# Fitting a nanobody to a helix and two loops of a methyltransferase domain

A surface that mixes hydrocarbon with charge poses a chemical problem: a binder must cover the nonpolar groups without leaving the polar ones stripped of water and unpaired. This site combines both across a helix and two loops. The target is a methylated-DNA-[protein]-cysteine S-methyltransferase DNA binding domain-containing protein from Cellvibrionaceae.

Target sequence: MINSHPHSHKKSEPPTEPISKEEALYLALSKIPKGKVITYGDLATLAGRPGAARWAGTMLKRLPKDTTLPWHRVINSHGTLSLREYTHRIELQRARLQEEGILFKGDKIPLSIYRW

Starting nanobody: QVQLVESGGGLVQAGGSLRLSCAVSGRTIIIERMGWFRQAPGKEREFVAGINWIDGSTYVADSAKGRFTISRDNAKNSVYLQMDSLKPEDTALYYCAAQRIKGRSGRYDPSYYDYWGQGTQVTVSS

Folding the sequences together gives this model.
């Protein structure tokens, strides 16, 4: 046996396994196009859990700081950036959305234009 | 769930080129990143090149920068490592690896990769 497999062997199983609720959320998050936003409720619905906006927010809060998933494209239902944490993340989120071509109206993103 | 099969290794003279392939099968929708790692005798496994499966961005280790290129073919569910200007120090067993979508970076650390191929040997003679 070759010592080239640092992680344990998995048992032989049918080819399809269920996607976990966390994986479903991350997959939904990954699909949001540049220059578009969705709400936390939209994200929860796309992940198969309609009505679970709070859960979606909790999952985004748990993302590591070096994530490449586009958490910055998720905003609240009023079209404003969420204050989940008093950190530089709000400034970072605004900057990333502006780089993607989103034009803010004061503190709001016009959802009629940018909501995916 | 996800199976990875490398091919394209072999013996090549210094300055030469090889193209490694990694055929990806099974539940590929759960993949966040693919990477190539290598392990020379007596050394630890090290990162060579990677591709973000979601946005297509690529990254290459400093030791391979300018010489190696990673790419994908979605129609064939395959990942390639084009290796040019090969040197004897590139001699190693090369592994294809995949990371499940978990929102983590961990792009350089083999412990963050969930699925591994069997490896393909690359030997560069001087």
């Amino acid at each position: 046996m070759i010592n080239s497999h640092p992680h344990s062997h998995k048992k032989s199983e049918p080819p399809t396994e269920p996607i976990s609720k966390e994986e479903a959320l991350y997959l939904a998050l990954s699909k949001i196009p540049k220059g578009k936003v969705i709400t936390y409720g939209d994200l929860a619905t796309l992940a198969g859990r309609p009505g679970a906006a709070r859960w979606a927010g909790t999952m985004l809060k748990r993302l590591p700081k070096d994530t490449t998933l586009p958490w910055h494209r998720v905003i609240n239902s009023h079209g404003t950036l969420s204050l989940r944490e008093y950190t530089h993340r709000i400034e970072l989120q605004r900057a990333r959305l502006q780089e993607e071509g989103i034009l803010f109206k004061g503190d709001k993103i016009p959802l009629s234009i940018y909501r995916w | 769930q996800v199976q990875l099969v490398e091919s394209g290794g072999g013996l090549v003279q210094a300055g030469g080129s090889l193209r490694l392939s990694c055929a990806v099968s099974g539940r590929t929708i759960i993949i966040e990143r693919m990477g190539w790692f290598r392990q020379a005798p007596g050394k630890e496994r090290e990162f060579v090149a990677g591709i973000n499966w979601i946005d297509g961005s690529t990254y290459v280790a400093d030791s391979a920068k300018g010489r190696f290129t990673i790419s994908r073919d979605n129609a064939k569910n395959s990942v390639y490592l084009q290796m040019d200007s090969l040197k004897p120090e590139d001699t190693a067993l090369y592994y294809c690896a995949a990371q499940r979508i978990k929102g983590r970076s961990g792009r350089y650390d083999p412990s963050y990769y969930d699925y591994w191929g069997q490896g393909t040997q690359v030997t560069v003679s001087s």

All structures and outcomes here are computed, and none is confirmed by experiment. Numbering is sequential along each chain, and CDR1, CDR2 and CDR3 are the nanobody's binding loops. Every mutation is in the nanobody, and each mutant is compared with the template, the best design so far.

## R104G

Arg104 in CDR3 rests against target Pro64. In the model, R104G seems favorable to binding, and the mutant becomes the template. Gly104 only grazes target Pro64, Asp66 and Thr67, and binder Arg33 loses its hydrogen bond to target Thr68. These contacts do not explain the gain.

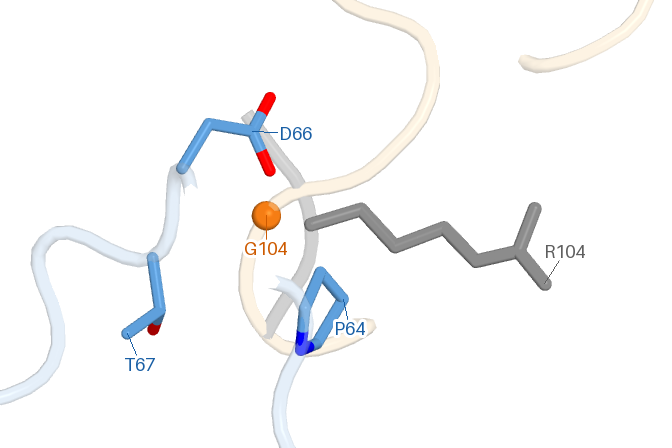
R104G, with the old side chain gray, the new residue orange, and target Pro64, Asp66 and Thr67 blue. Throughout, dashed lines are the polar contacts of just the one model drawn; the discussion ignores those that don't recur across predictions.

## R27W, I29Q, G104K and R107Y

In CDR1, Arg27 hydrogen-bonds to the backbone of target Glu17, and Ile29 brushes target Leu27 and Lys31. Gly104 skims the target's Pro64 loop, while Arg107 has no lasting partner. For this mutant, predicted binding is about the same, and the template stays.

Trp27 lies against target Pro15, Ile19 and Leu27, while the other new residues make little or no contact. Binder Gln1, Arg100 and Ile101 gain contacts, but Gly103 loses its hydrogen bond to target Thr67. Gains and losses may cancel.

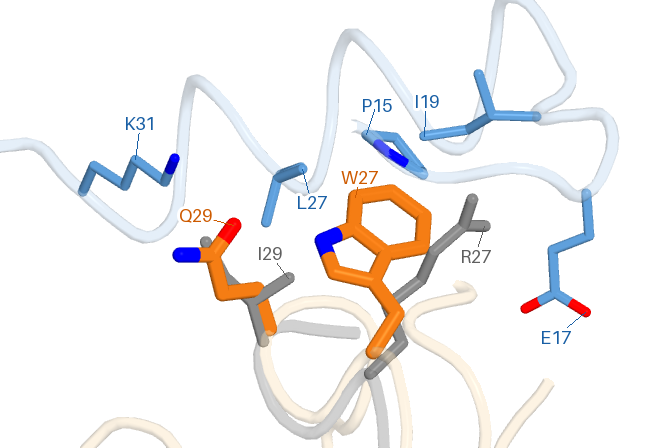
R27W and I29Q near target Pro15, Glu17, Ile19 and Leu27.

## R33Y, I101T, S105R and R107H

Ile101 in CDR3 sits against the target helix at Glu23, Tyr26 and Leu27. Arg33 and Ser105 graze target Asp66, and Arg107 is unengaged. Assessed computationally, the mutant falls far below the template and is discarded. It cannot be placed reliably on the target. Threonine may cover the helix poorly, though its effect is not isolated.

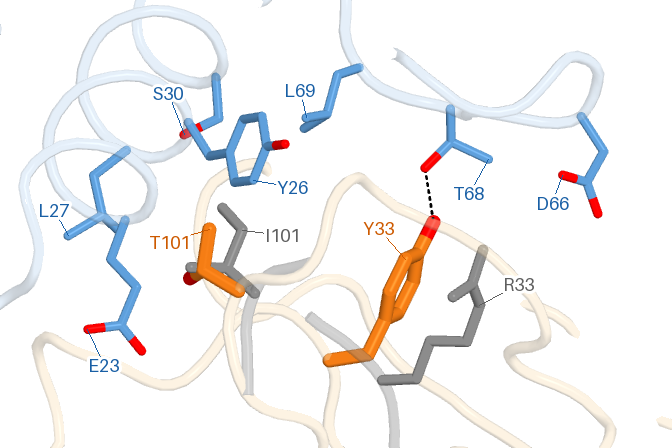
I101T and R33Y with target Glu23, Tyr26, Leu27 and Asp66.

## I30F, D55Y, R100Y and G103L

Ile30 leans on target Ile19, and Asp55 brushes target Thr68. In CDR3, Arg100 forms a salt bridge with target Glu23, and the Gly103 backbone bonds to target Thr67. If we introduce these mutations, we expect far looser binding, so the template stands. No dependable arrangement emerges, perhaps because of the lost charge pair, the added bulk or both.

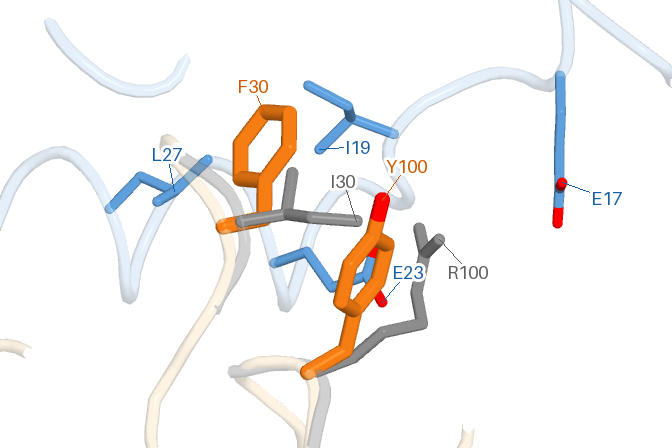
I30F and R100Y laid onto the template's pose, near target Glu17, Ile19, Glu23 and Leu27.

## R33V

Arg33 in CDR1 only just reaches target Asp66. On this prediction, R33V would leave binding about the same, and it is not adopted here. Val33 makes no persistent contact, suggesting that the arginine contributes little in this template.

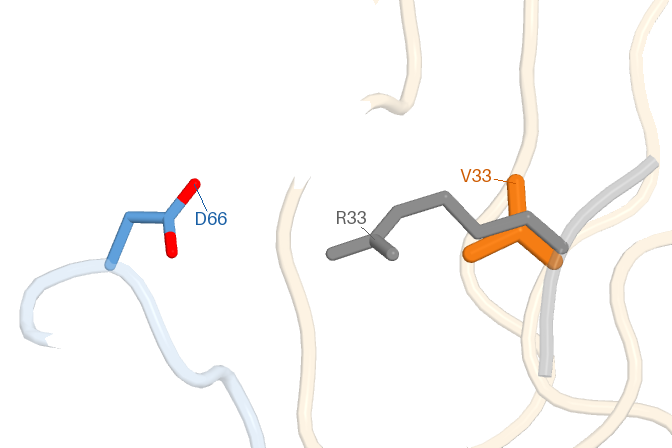
R33V beside target Asp66.

## I101H, K102Y, G103I and G104H

Along CDR3, Ile101 covers the target helix, Lys102 grazes target Tyr26 and Pro64, Gly103 bonds to target Thr67, and Gly104 skims the same target loop. When these mutations are applied, modelled binding weakens greatly, and the template is retained. The mutant's placement is uncertain. Replacing both glycines may restrict the backbone, and histidine may suit the helix less than isoleucine does.

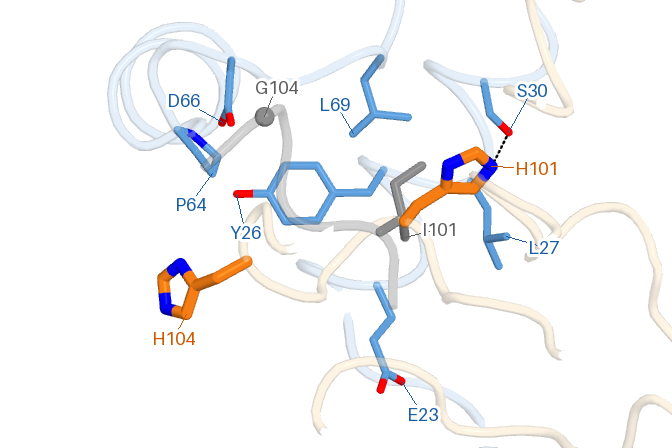
I101H and G104H with target Glu23, Tyr26, Leu27, Pro64 and Asp66.

## I29F, R33V, G56D and Y112D

Ile29 lightly touches target Leu27 and Lys31, and Arg33 brushes target Asp66. Gly56 in CDR2 and Tyr112 in CDR3 lack stable contacts. Together the mutations seem favorable to predicted binding, and all enter the template.

Phe29 settles against target Ile19 and Leu27, while Val33, Asp56 and Asp112 remain unengaged. Binder Ile54 shifts from target Ser30 to Leu69, and binder Asp55 meets target Thr68. The ring's fuller coverage of nonpolar surface is a plausible cause, although it is not tested alone.

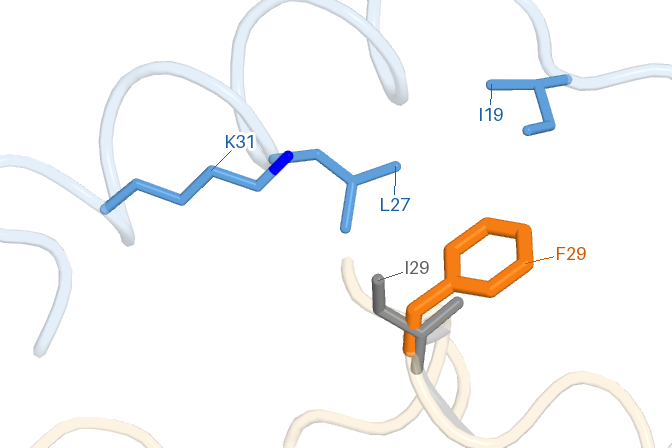
I29F beside target Ile19, Leu27 and Lys31.

## R27S, E32L and W53F

Arg27 bonds to the backbone of target Glu17 and lies along target Ile19. Glu32 grazes target Thr68, and Trp53 has no steady partner. For this mutant, the modelled interface binds better, and the mutations are carried forward.

Ser27 nestles against target Glu17 and hydrogen-bonds to it, as does the backbone of binder Gln1. Leu32 and Phe53 add no contacts. The smaller serine may let the nanobody's N-terminus approach, but the credit cannot be assigned.

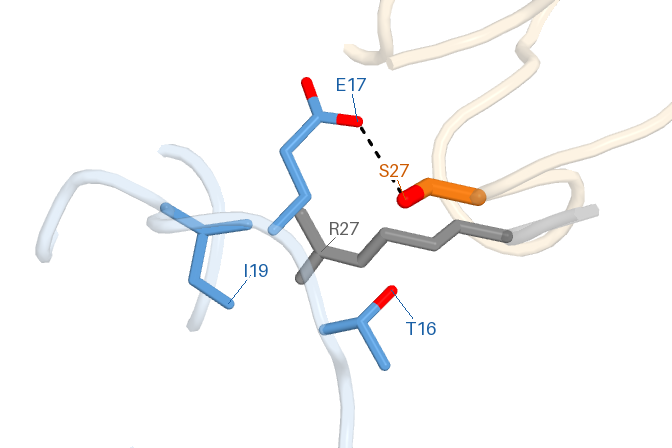
R27S beside target Thr16, Glu17 and Ile19.

## G104K

Gly104 makes glancing contact with target Pro64 and Asp66. Assessed in the model, G104K performs like the template, which keeps its glycine. Lys104 rests on target Pro64 and forms a salt bridge with target Asp66. The cost of desolvating and ordering the lysine may offset that attraction.

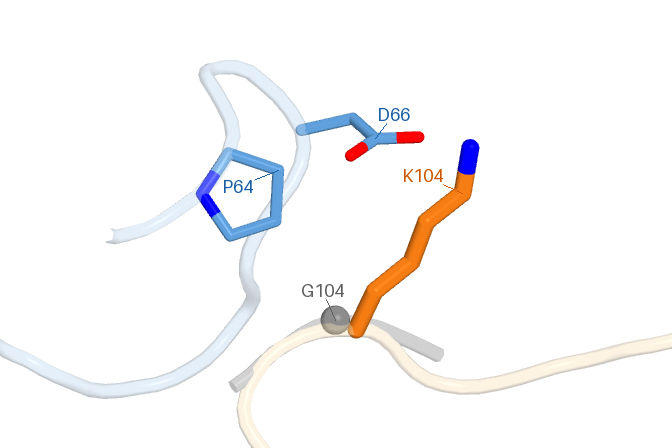
G104K beside target Pro64 and Asp66.

## F29N, I30S, L32F and S105N

Phe29 now covers target Pro15 and Leu27, and Ile30 shares that leucine. Leu32 brushes target Thr68, and Ser105 target Asp66. If we introduce this set, we see much looser predicted binding, and it is rejected.

Asn29 and Ser30 of the binder scarcely reach target Leu27. Phe32 stays marginal, while Asn105 moves against target Asp66. Losing hydrophobic coverage in CDR1 is the likeliest explanation.

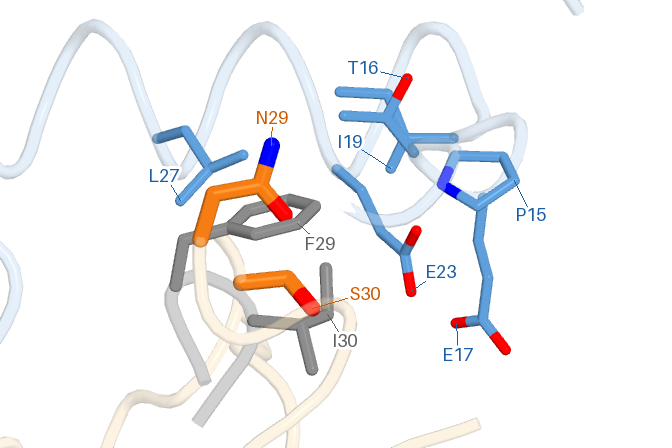
F29N and I30S near target Pro15, Ile19 and Leu27.

## I30V, R100N and G104L

Ile30 contacts target Leu27, Arg100 pairs with target Glu17 and Glu23, and Gly104 skims target Pro64 and Asp66. On this prediction, the mutations would make binding far weaker, so none is kept. No trustworthy complex results. Neutral asparagine cannot form the salt bridges, which may account for much of the loss.

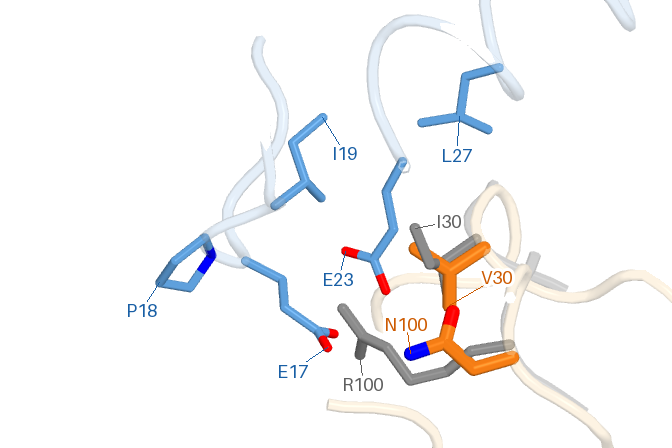
R100N and I30V laid onto the template's pose, near target Glu17, Glu23 and Leu27.

## R100Y

Here only Arg100, the partner of target Glu17 and Glu23, changes. When R100Y is applied, binding is expected to weaken sharply, and the template stays. The nanobody has no reliable placement. This mutation suffices for the collapse, probably because tyrosine cannot balance the carboxylates, a reading consistent with both earlier mutants lacking Arg100.

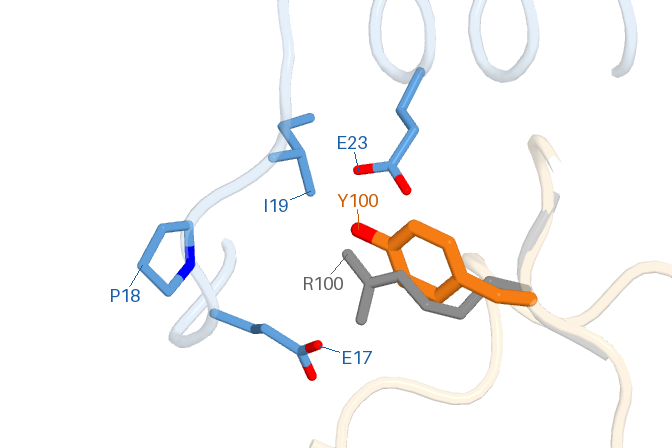
R100Y laid onto the template's pose, near target Glu17 and Glu23.

## S27R, F29V and D112Y

Ser27 bonds to target Glu17, Phe29 covers target Pro15 and Leu27, and Asp112 has no regular contact. Placed in the template, these mutations seem strongly unfavorable to computed binding and are dropped.

Arg27 regains its bond to the backbone of target Glu17 and meets target Thr16 and Ile19. Tyr112 is unengaged, and Val29 hardly reaches target Leu27. Since valine is nonpolar, size may also matter at position 29, although the accompanying reversions could contribute.

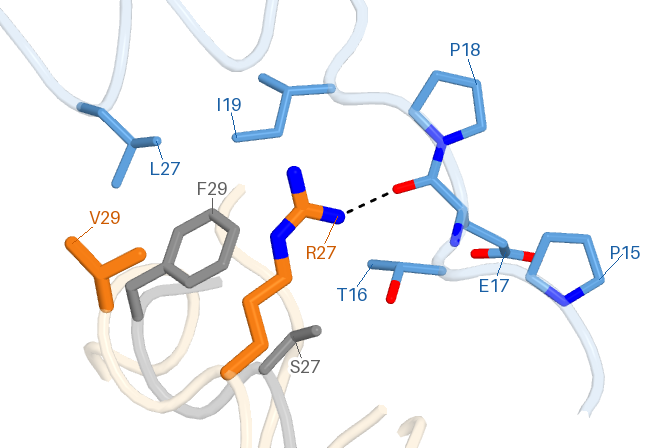
S27R and F29V near target Pro15, Glu17, Ile19 and Leu27.

## N52Y, I54K and G104R

In CDR2, Asn52 hydrogen-bonds to target Thr68, and Ile54 fits against target Ser30, Thr68 and Leu69. Gly104 grazes target Pro64 and Asp66. For this mutant, the predicted interface binds far worse, leaving the template unchanged.

Tyr52 touches target Thr68 without the hydrogen bond, and Lys54 trades its packing for a bond to that threonine's backbone. Arg104 brushes target Pro64, and binder Ile30 loses its hold on target Leu27. A disturbed CDR2 fit may be responsible, along with undoing R104G.

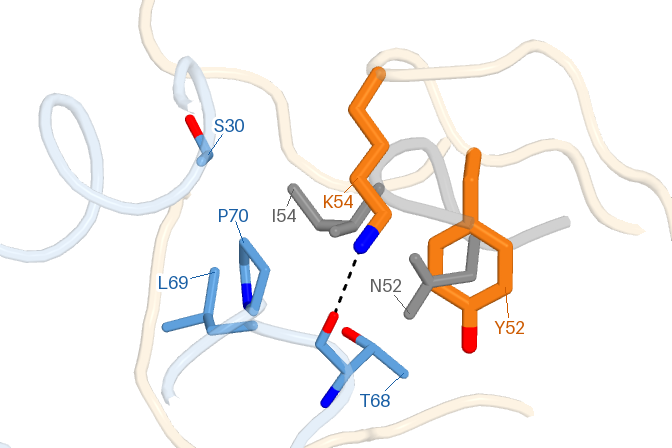
I54K and N52Y with target Ser30, Thr68, Leu69 and Pro70.

## S27K, K102Y and G103W

Ser27 bonds to target Glu17, Lys102 skims target Tyr26 and Leu69, and the Gly103 backbone bonds to target Thr67. Assessed by prediction, the mutant greatly underperforms the template and is set aside. Its position on the target is unresolved. Tryptophan may not fit where glycine approaches so closely, but position 103 is never changed alone.

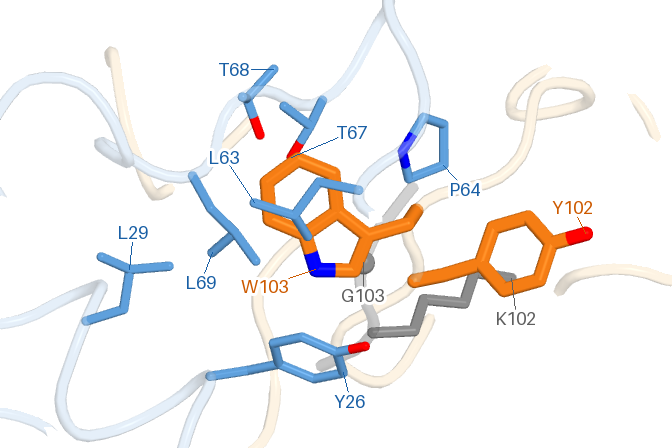
G103W and K102Y laid onto the template's pose, near target Tyr26, Pro64, Thr67 and Leu69.

## The final design and what the target favors

The best design is the template established by R27S, E32L and W53F, which also carries I29F, R33V, G56D, R104G and Y112D. It is predicted to bind far better than the start, with a confidently modelled interface.

Final sequence: QVQLVESGGGLVQAGGSLRLSCAVSGSTFIILVMGWFRQAPGKEREFVAGINFIDDSTYVADSAKGRFTISRDNAKNSVYLQMDSLKPEDTALYYCAAQRIKGGSGRYDPSDYDYWGQGTQVTVSS

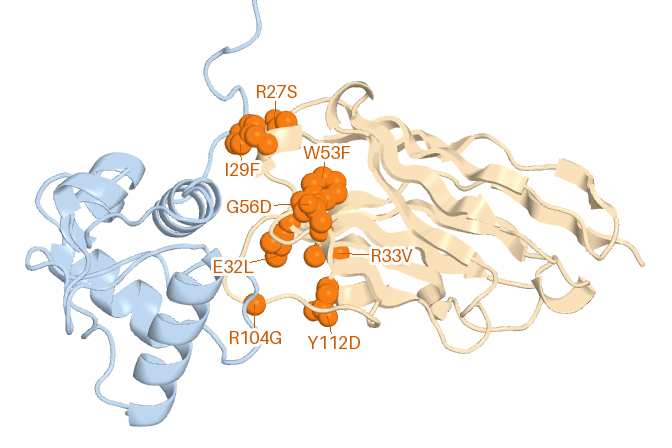
The final complex, with the target pale blue, the binder pale orange and side chains that differ from the start as orange spheres.

Most clearly, the predictions favor a positive Arg100 facing target Glu17 and Glu23. With less certainty, since the evidence comes from combined mutations, they favor nonpolar coverage around target Leu27 by a large Phe29, Ile30 and Ile101, and of target Leu69 by Ile54. Compact binder residues supply hydrogen bonds: Ser27 to target Glu17, Asn52 to target Thr68, and Gly103 to target Thr67.

The predictions disfavor removing the charge at position 100, and combinations that shrink or polarize the hydrophobic contacts or add bulk at position 103. An extra salt bridge from position 104 brings no predicted advantage over glycine.